The surface covered by this minibinder lay on a BLUF domain-containing protein from Bdellovibrio. It comprised a largely hydrophobic patch, formed by strands, helices and loops, and the exposed edge of a neighbouring strand.

Target sequence: MSEIFHLVYFSKAAEDLSYTDIREILEVSRRNNARLGITGLLIFRDGFFLQLLEGEQASVHKILGAIREDDRNYSVKVLIEASGQERLFAEWSMAFHDGDITTASSGHLVELFESVATSDLSKRALIMPILKKFRASAPELK

Starting binder sequence: MSPIGIIILILYIINPNAEEMEVEAEPRVDENGRPYRDTTITLRDKDGNERTFVFRVYEEPLQ

This is the structural model for those sequences.
Amino acid sequence: MSEIFHLVYFSKAAEDLSYTDIREILEVSRRNNARLGITGLLIFRDGFFLQLLEGEQASVHKILGAIREDDRNYSVKVLIEASGQERLFAEWSMAFHDGDITTASSGHLVELFESVATSDLSKRALIMPILKKFRASAPELK
Amino acid sequence: MSPIGIIILILYIINPNAEEMEVEAEPRVDENGRPYRDTTITLRDKDGNERTFVFRVYEEPLQ
């Protein structure tokens, strides 16, 4: 049974990046990912990228290498390496999710990650309201 | 930042009907001495439908 490698990284978007630039990034990513058997999710919010890449480990690292060389982002930090038995985004060469930043009370992506990361995960009553608020502020996957 | 917390966030994004979550994570060490959490996450919607996700989540990324 094949093992699926999952990698999540965080990076800062280049200062003047437009939504037209984001669409171009998605188009290239989807083409390259399909060629390498990579699926995943790209989140862009508050000037930051969070991306999950999943597939064969060598292929994921090849994509990560290209991302580190891309001047449309910087300060790339790998947050997760994991292996599992299935793809989370098997139908998507790259799903895209952008948050509604006009709901500033729901916070920035960084603040959301810190809130989730610092919560006691065994105490779901503390975490669930934060996650529901984030999900309510996000559009459907594109 | 907790890697498991980030995975939970991603799972909530792709499971928009989820209302409840359970997490079990057991510290383990792989054959090369690399520490990870043997992690099971169960999401349940308000109708009681469950999805379960199992990951070996490494404590420290190597990259």

The 63-residue binder laid its helix on the patch and paired its third strand with the backbone of target E81 and S83. All structures and binding effects described here came from computational prediction, and none was measured in a laboratory. Each candidate was made from the best design up to that point, called the parent sequence, and compared with it. Residues are the binder's unless assigned to the target.

## Candidate 1

S2N, L9F and A18Q gave a better predicted binder, which became the parent sequence. In the helix, L9 had rested on target L131 and F134; the larger F9 also reached target I43, L50 and L112. In the loops, N2 settled against target L121 and Q18 grazed target M128. Fuller hydrophobic packing was a plausible cause, although no substitution was tested alone.

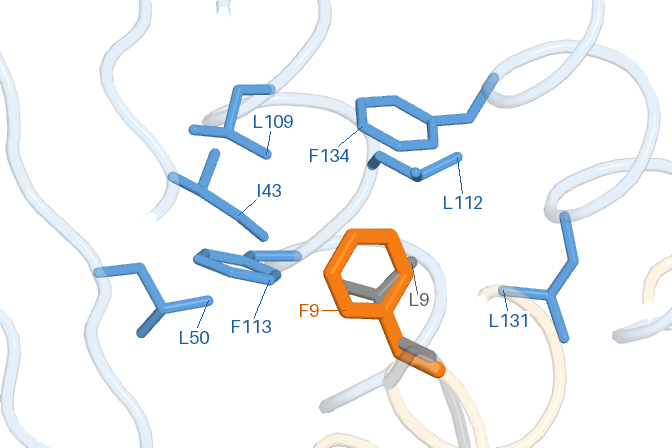
L9F, with the old side chain in gray, the new in orange, and target residues including I43, L112 and F134 in blue. The close-ups each come from a single predicted structure, whose polar contacts are dashed; a bond that most other predictions lack is treated as absent in the text.

## Candidate 2

After M1F, R34H and Y58W, predicted binding was greatly reduced. The terminal residue exchanged target F113 and A117 for target L79. In the second strand, the shorter, mostly neutral H34 lost the salt bridge to target E81. W58 kept its strand pairing and added contact with target A82 and S83, apparently too little to offset the losses.

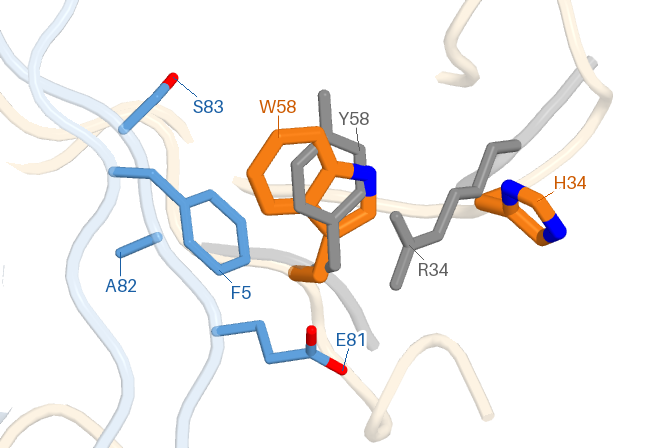
Y58W and R34H beside target F5, E81, A82 and S83.

## Candidate 3

The binder was altered by N2S, Y58H and L62F, and its modelled grip loosened sharply. N2 had touched target L121, while Y58 and L62 had both bonded to target E81 through their backbones. The variant could not be placed reliably, so disruption along the strand edge remained a conjecture.

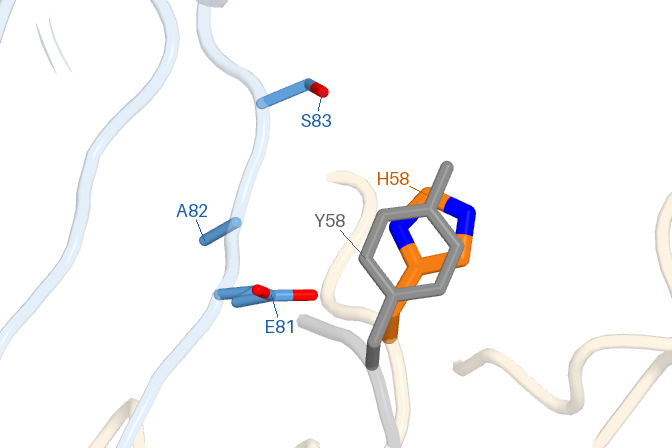
Y58H, laid onto the parent's pose, beside target E81, A82 and S83.

## Candidate 4

Against the parent sequence, the I8N, F9L and F55G variant lost heavily on predicted affinity. I8 had lain against target L121, F9 in the hydrophobic patch, and third-strand F55 on target H6 and L88. No dependable pose emerged, but each substitution removed nonpolar surface, and glycine also tends to destabilize strands.

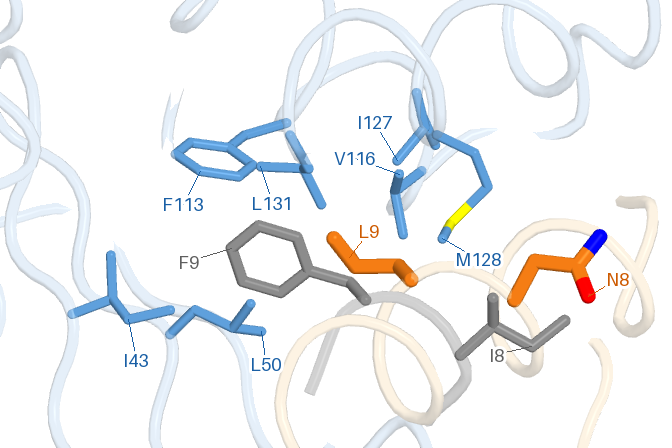
F9L and I8N among target residues including I43, L50, V116 and L131.

## Candidate 5

N2S and Y12L made a worse binder in the prediction. Y12 had stretched from the helix across target M128, L131, K132 and R135, of which leucine retained only R135. S2 merely brushed target L121, where N2 had packed. Either loss of coverage could have contributed.

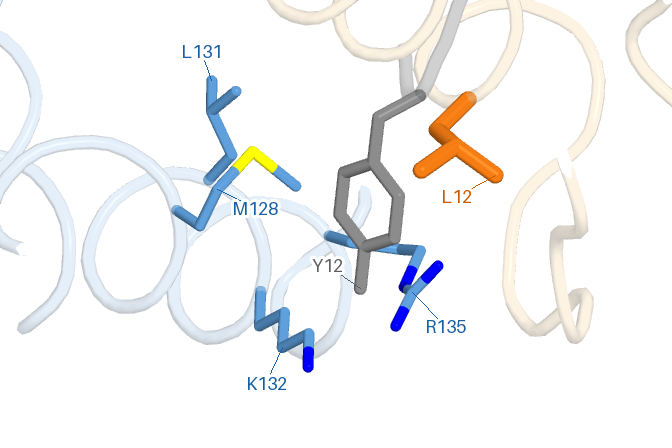
Y12L beside target M128, L131, K132 and R135.

## Candidate 6

Computed binding after I6F, R56I and V57L fell steeply. Helix residue I6 had fitted against target L79 and I80, R56 had paired with target S83, and V57 had made only glancing contact. A rigid ring at position 6 may have crowded the interface, but the new pose was too uncertain to show this.

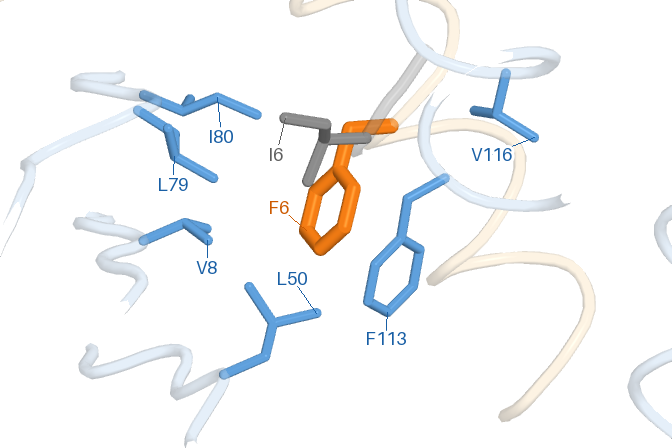
I6F among target residues including V8, L79, I80 and F113.

## Candidate 7

I7L, M21A and P35R were introduced, and the predicted grip weakened. L7 only skimmed target I80, against which isoleucine had packed. In the first strand, A21 lost methionine's contacts with target I127 and M128 and the backbone hydrogen bond to target R124. Position 35 had no stable target contact before or after, so any effect there was presumably indirect.

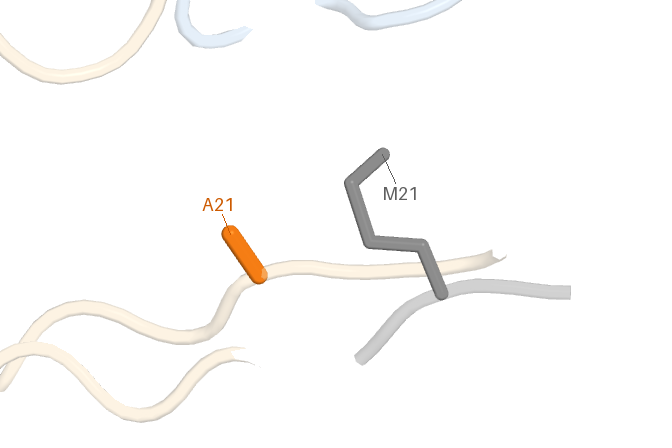
M21A, with the old binder laid onto the new pose and no target residue near enough to draw.

## Candidate 8

The I13M, R56K and Y58F variant roughly tied with the parent sequence on predicted affinity and was not retained. In the helix, M13 kept target F134, traded target L141 for H97, and gained a backbone hydrogen bond to target R135. K56 added a salt bridge to target E3. Strand pairing survived at both 56 and 58, suggesting that the tyrosine hydroxyl was dispensable.

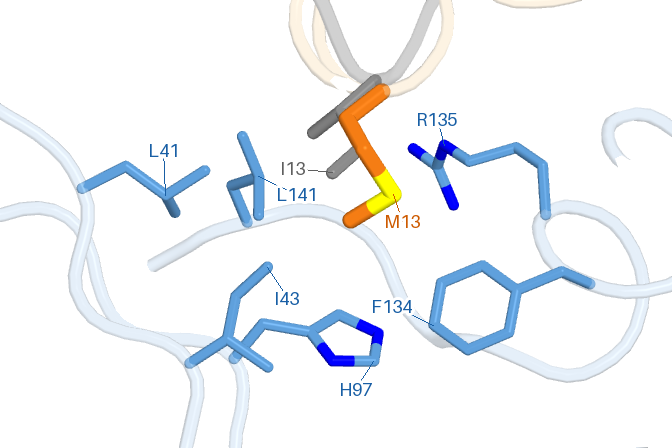
I13M among target residues including H97, F134, R135 and L141.

## Candidate 9

N2S, G5E and Q18V yielded a poorer predicted binder. S2 left target L121, and helix position 5 lost its faint contact with target V116 and L121, nonpolar neighbours that probably suited a carboxylate badly. V18 gained a backbone hydrogen bond to target R135, but M21 lost its own to target R124.

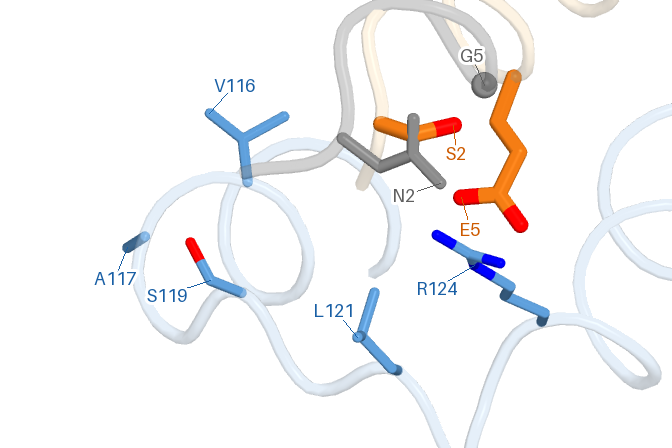
G5E and N2S near target V116, A117, S119, L121 and R124.

## Candidate 10

After E19Q and E22K, both in the first strand, predicted binding was essentially unchanged, and the parent sequence stayed. Neutral Q19 gave up the salt bridge to target K132, while position 22 grazed target R124 with either charge. The bridge seemed to be worth little, unless new contacts elsewhere compensated.

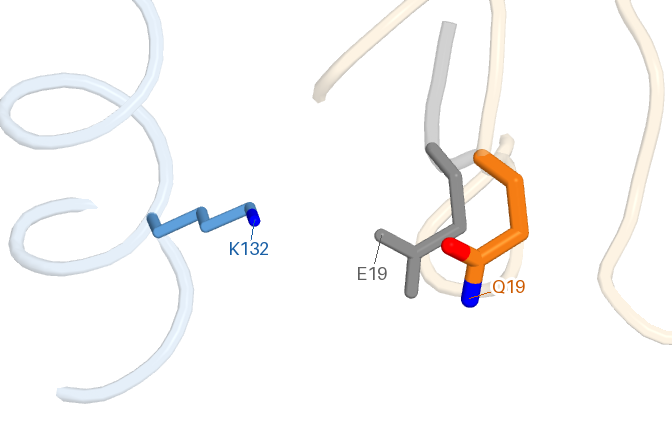
E19Q beside target K132.

## Candidate 11

The binder received I10A, I14V and E20L, and its computed hold slackened greatly. Both shortened helix residues still met target F89, but A10 lost target L52 and V14 lost target L88. L20 made new contacts with target R124 and M128. Poorer packing beneath the helix may have outweighed that gain, since I6 and I7 also lost contacts.

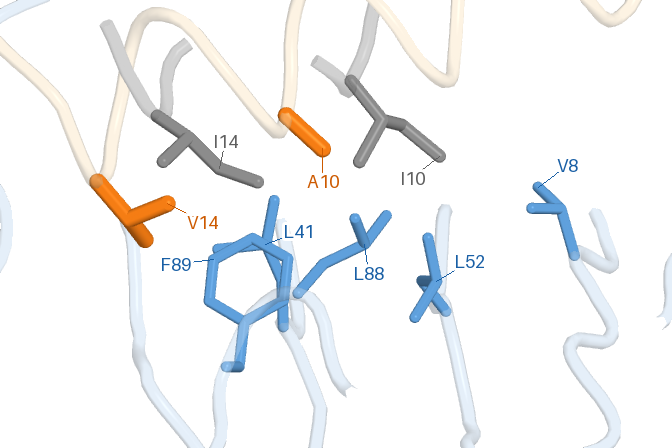
I10A and I14V against target V8, L41, L52, L88 and F89.

## Candidate 12

The I7L, Q18A and M21A variant won on predicted affinity and became the parent sequence. L7 maintained packing against target I80, A18 formed a backbone hydrogen bond to target R135, and A21 kept the bond to target R124 without methionine's packing. Candidate 7 shared I7L and M21A, so the difference lay in restoring A18, retaining P35, or both.

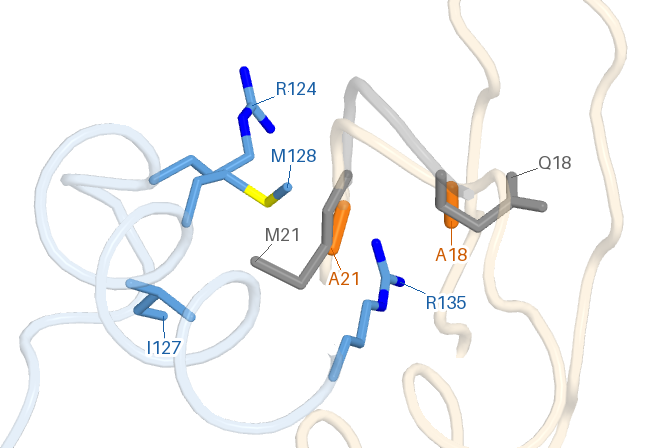
M21A and Q18A near target R124, I127, M128 and R135.

## Candidate 13

N2Y, E19W and F55N produced a far worse predicted binder. N2 had bonded to the backbone of target A117, E19 had scarcely reached target M128, and F55 had covered target H6, A82 and L88. Small, polar asparagine was probably a poor substitute for that ring, although no trustworthy pose was available to confirm it.

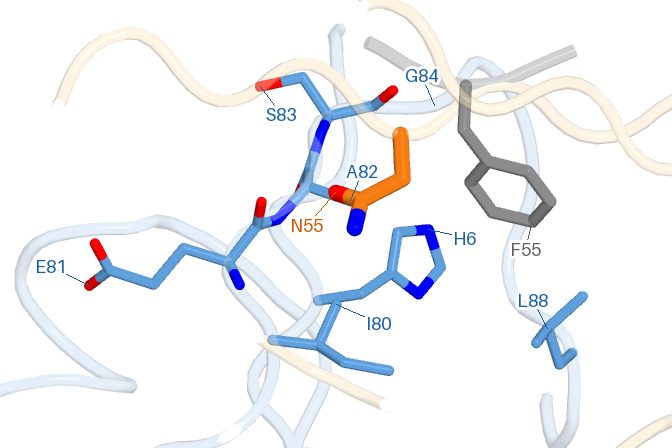
F55N, laid onto the parent's pose, near target residues including H6, A82 and L88.

## Candidate 14

Modelled binding after N2S and Y12L was this time about the same, and the pair was not kept. S2 lost the backbone bond to target A117, and L12 lost tyrosine's contacts with target M128, L131 and R135. The contacts did not explain why this parent tolerated substitutions that had harmed candidate 5.

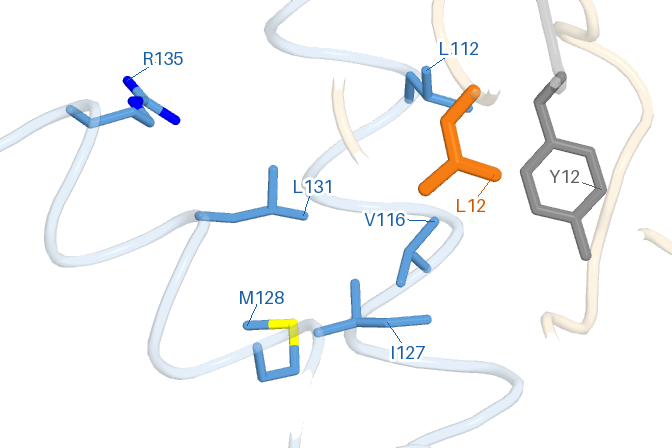
Y12L near target residues including M128, L131 and R135.

## Candidate 15

With Y12Q, N15S and F55S, the binder's predicted grip loosened. Q12 preserved tyrosine's contacts, and loop residue S15 lost only a light touch on target R135. S55 hydrogen-bonded to the backbone of target S83 but no longer covered target H6, A82 and L88, making lost aromatic packing the likeliest cause.

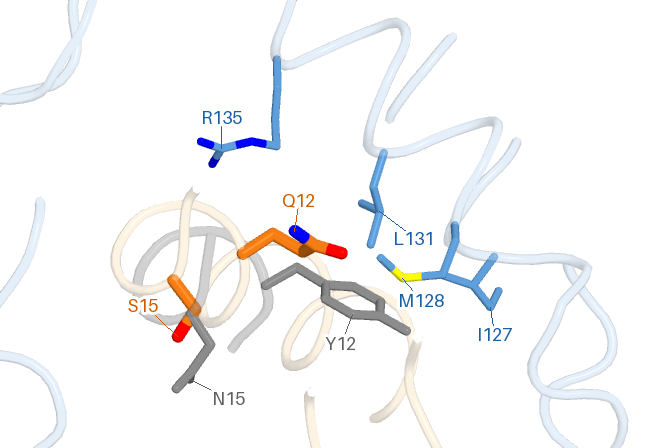
Y12Q and N15S beside target I127, M128, L131 and R135.

## Candidate 16

The N2W, I6V and P16E variant fell far behind the parent sequence on predicted affinity. Loop residues N2 and P16 had made backbone bonds to target A117 and R135 respectively, and I6 had rested on target L79 and I80. Without a credible pose, the effects of added bulk, a shorter helix side chain and lost proline rigidity remained unresolved.

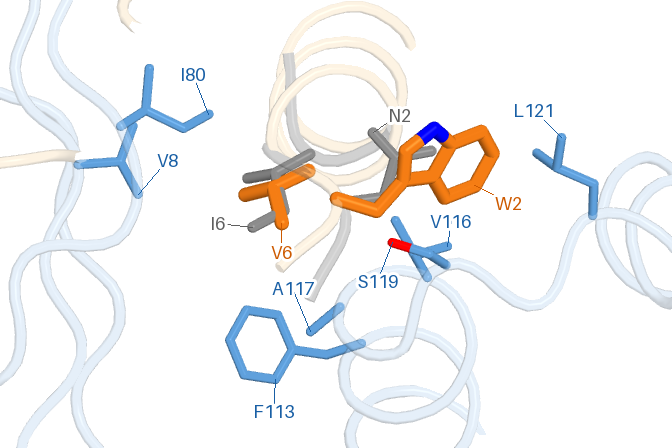
N2W and I6V among target residues including I80, F113, A117 and L121.

## Candidate 17

I8F, L11I and F55V gave a much weaker binder in the model. In the helix, F8 gained contact with target L131, and I11 stayed on target L88. V55 lost target A82 and L88 and hardly reached target H6. This again implicated the missing ring, although a β-branched residue at 11 could also have strained the helix.

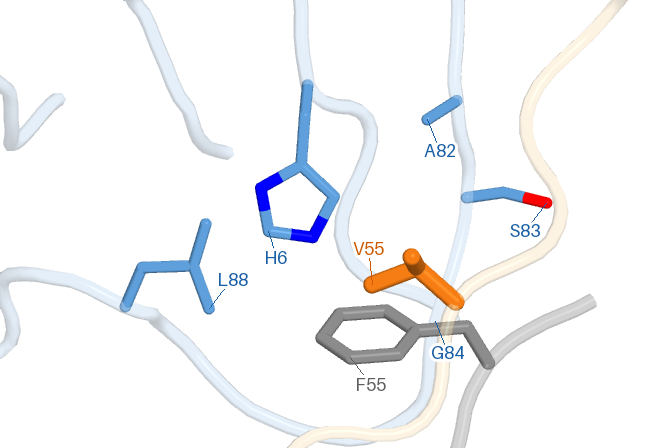
F55V beside target H6, A82, S83, G84 and L88.

## Candidate 18

After M1S and I14A, predicted binding improved, and both substitutions were kept. S1 gave up methionine's contacts with target L79, F113 and A117. A14 still met target L88 and F89, while neighbouring I13 gained target L41 and F89. Small, helix-favouring alanine may have let the helix seat better, but its contribution was not separated from that of M1S.

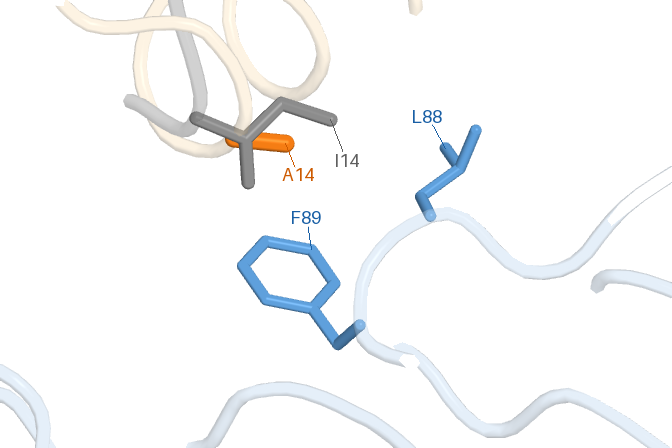
I14A against target L88 and F89.

## The resulting design

Candidate 18 was the best design overall and was predicted to bind far better than the start, from which it differed by M1S, S2N, I7L, L9F, I14A and M21A.

Final binder sequence: SNPIGILIFILYIANPNAEEAEVEAEPRVDENGRPYRDTTITLRDKDGNERTFVFRVYEEPLQ

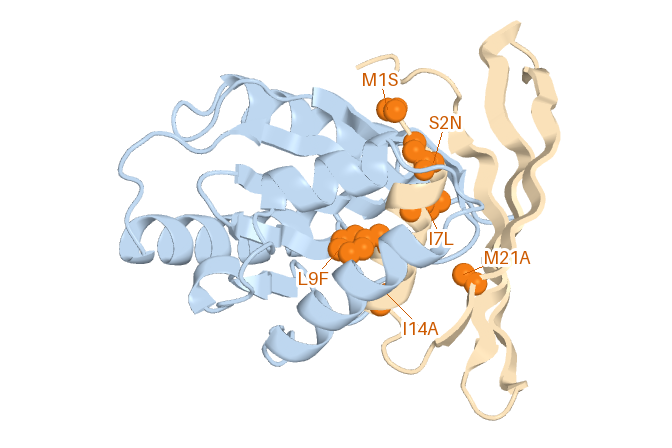
The whole final complex, with the target in pale blue, the binder in pale orange and side chains that differ from the start as orange spheres.

The predictions favoured a hydrophobic helix with side chains sized to their sites, although combined substitutions made each positional preference an inference. I6 lay on target L79 and I80, aromatic F9 on target L112, L131 and F134, and I10 on target V8 and F89. Position 13 accepted isoleucine or methionine, and alanine sufficed at 14. Y12 covered target M128, L131 and R135, but its value appeared to depend on the surrounding sequence.

Along the strand edge, the predictions favoured backbone pairing from positions 56 and 58 to target S83 and E81, with tyrosine or phenylalanine at 58 and the R34 salt bridge to target E81. They also favoured phenylalanine at 55, over target H6 and L88: every candidate that replaced it fared worse.

Other changes to avoid, on the same computed evidence, were resizing I6, shrinking F9 or I10, and placing an acidic residue at 5. Neither the methionines at 1 and 21 nor the salt bridge to target K132 appeared necessary.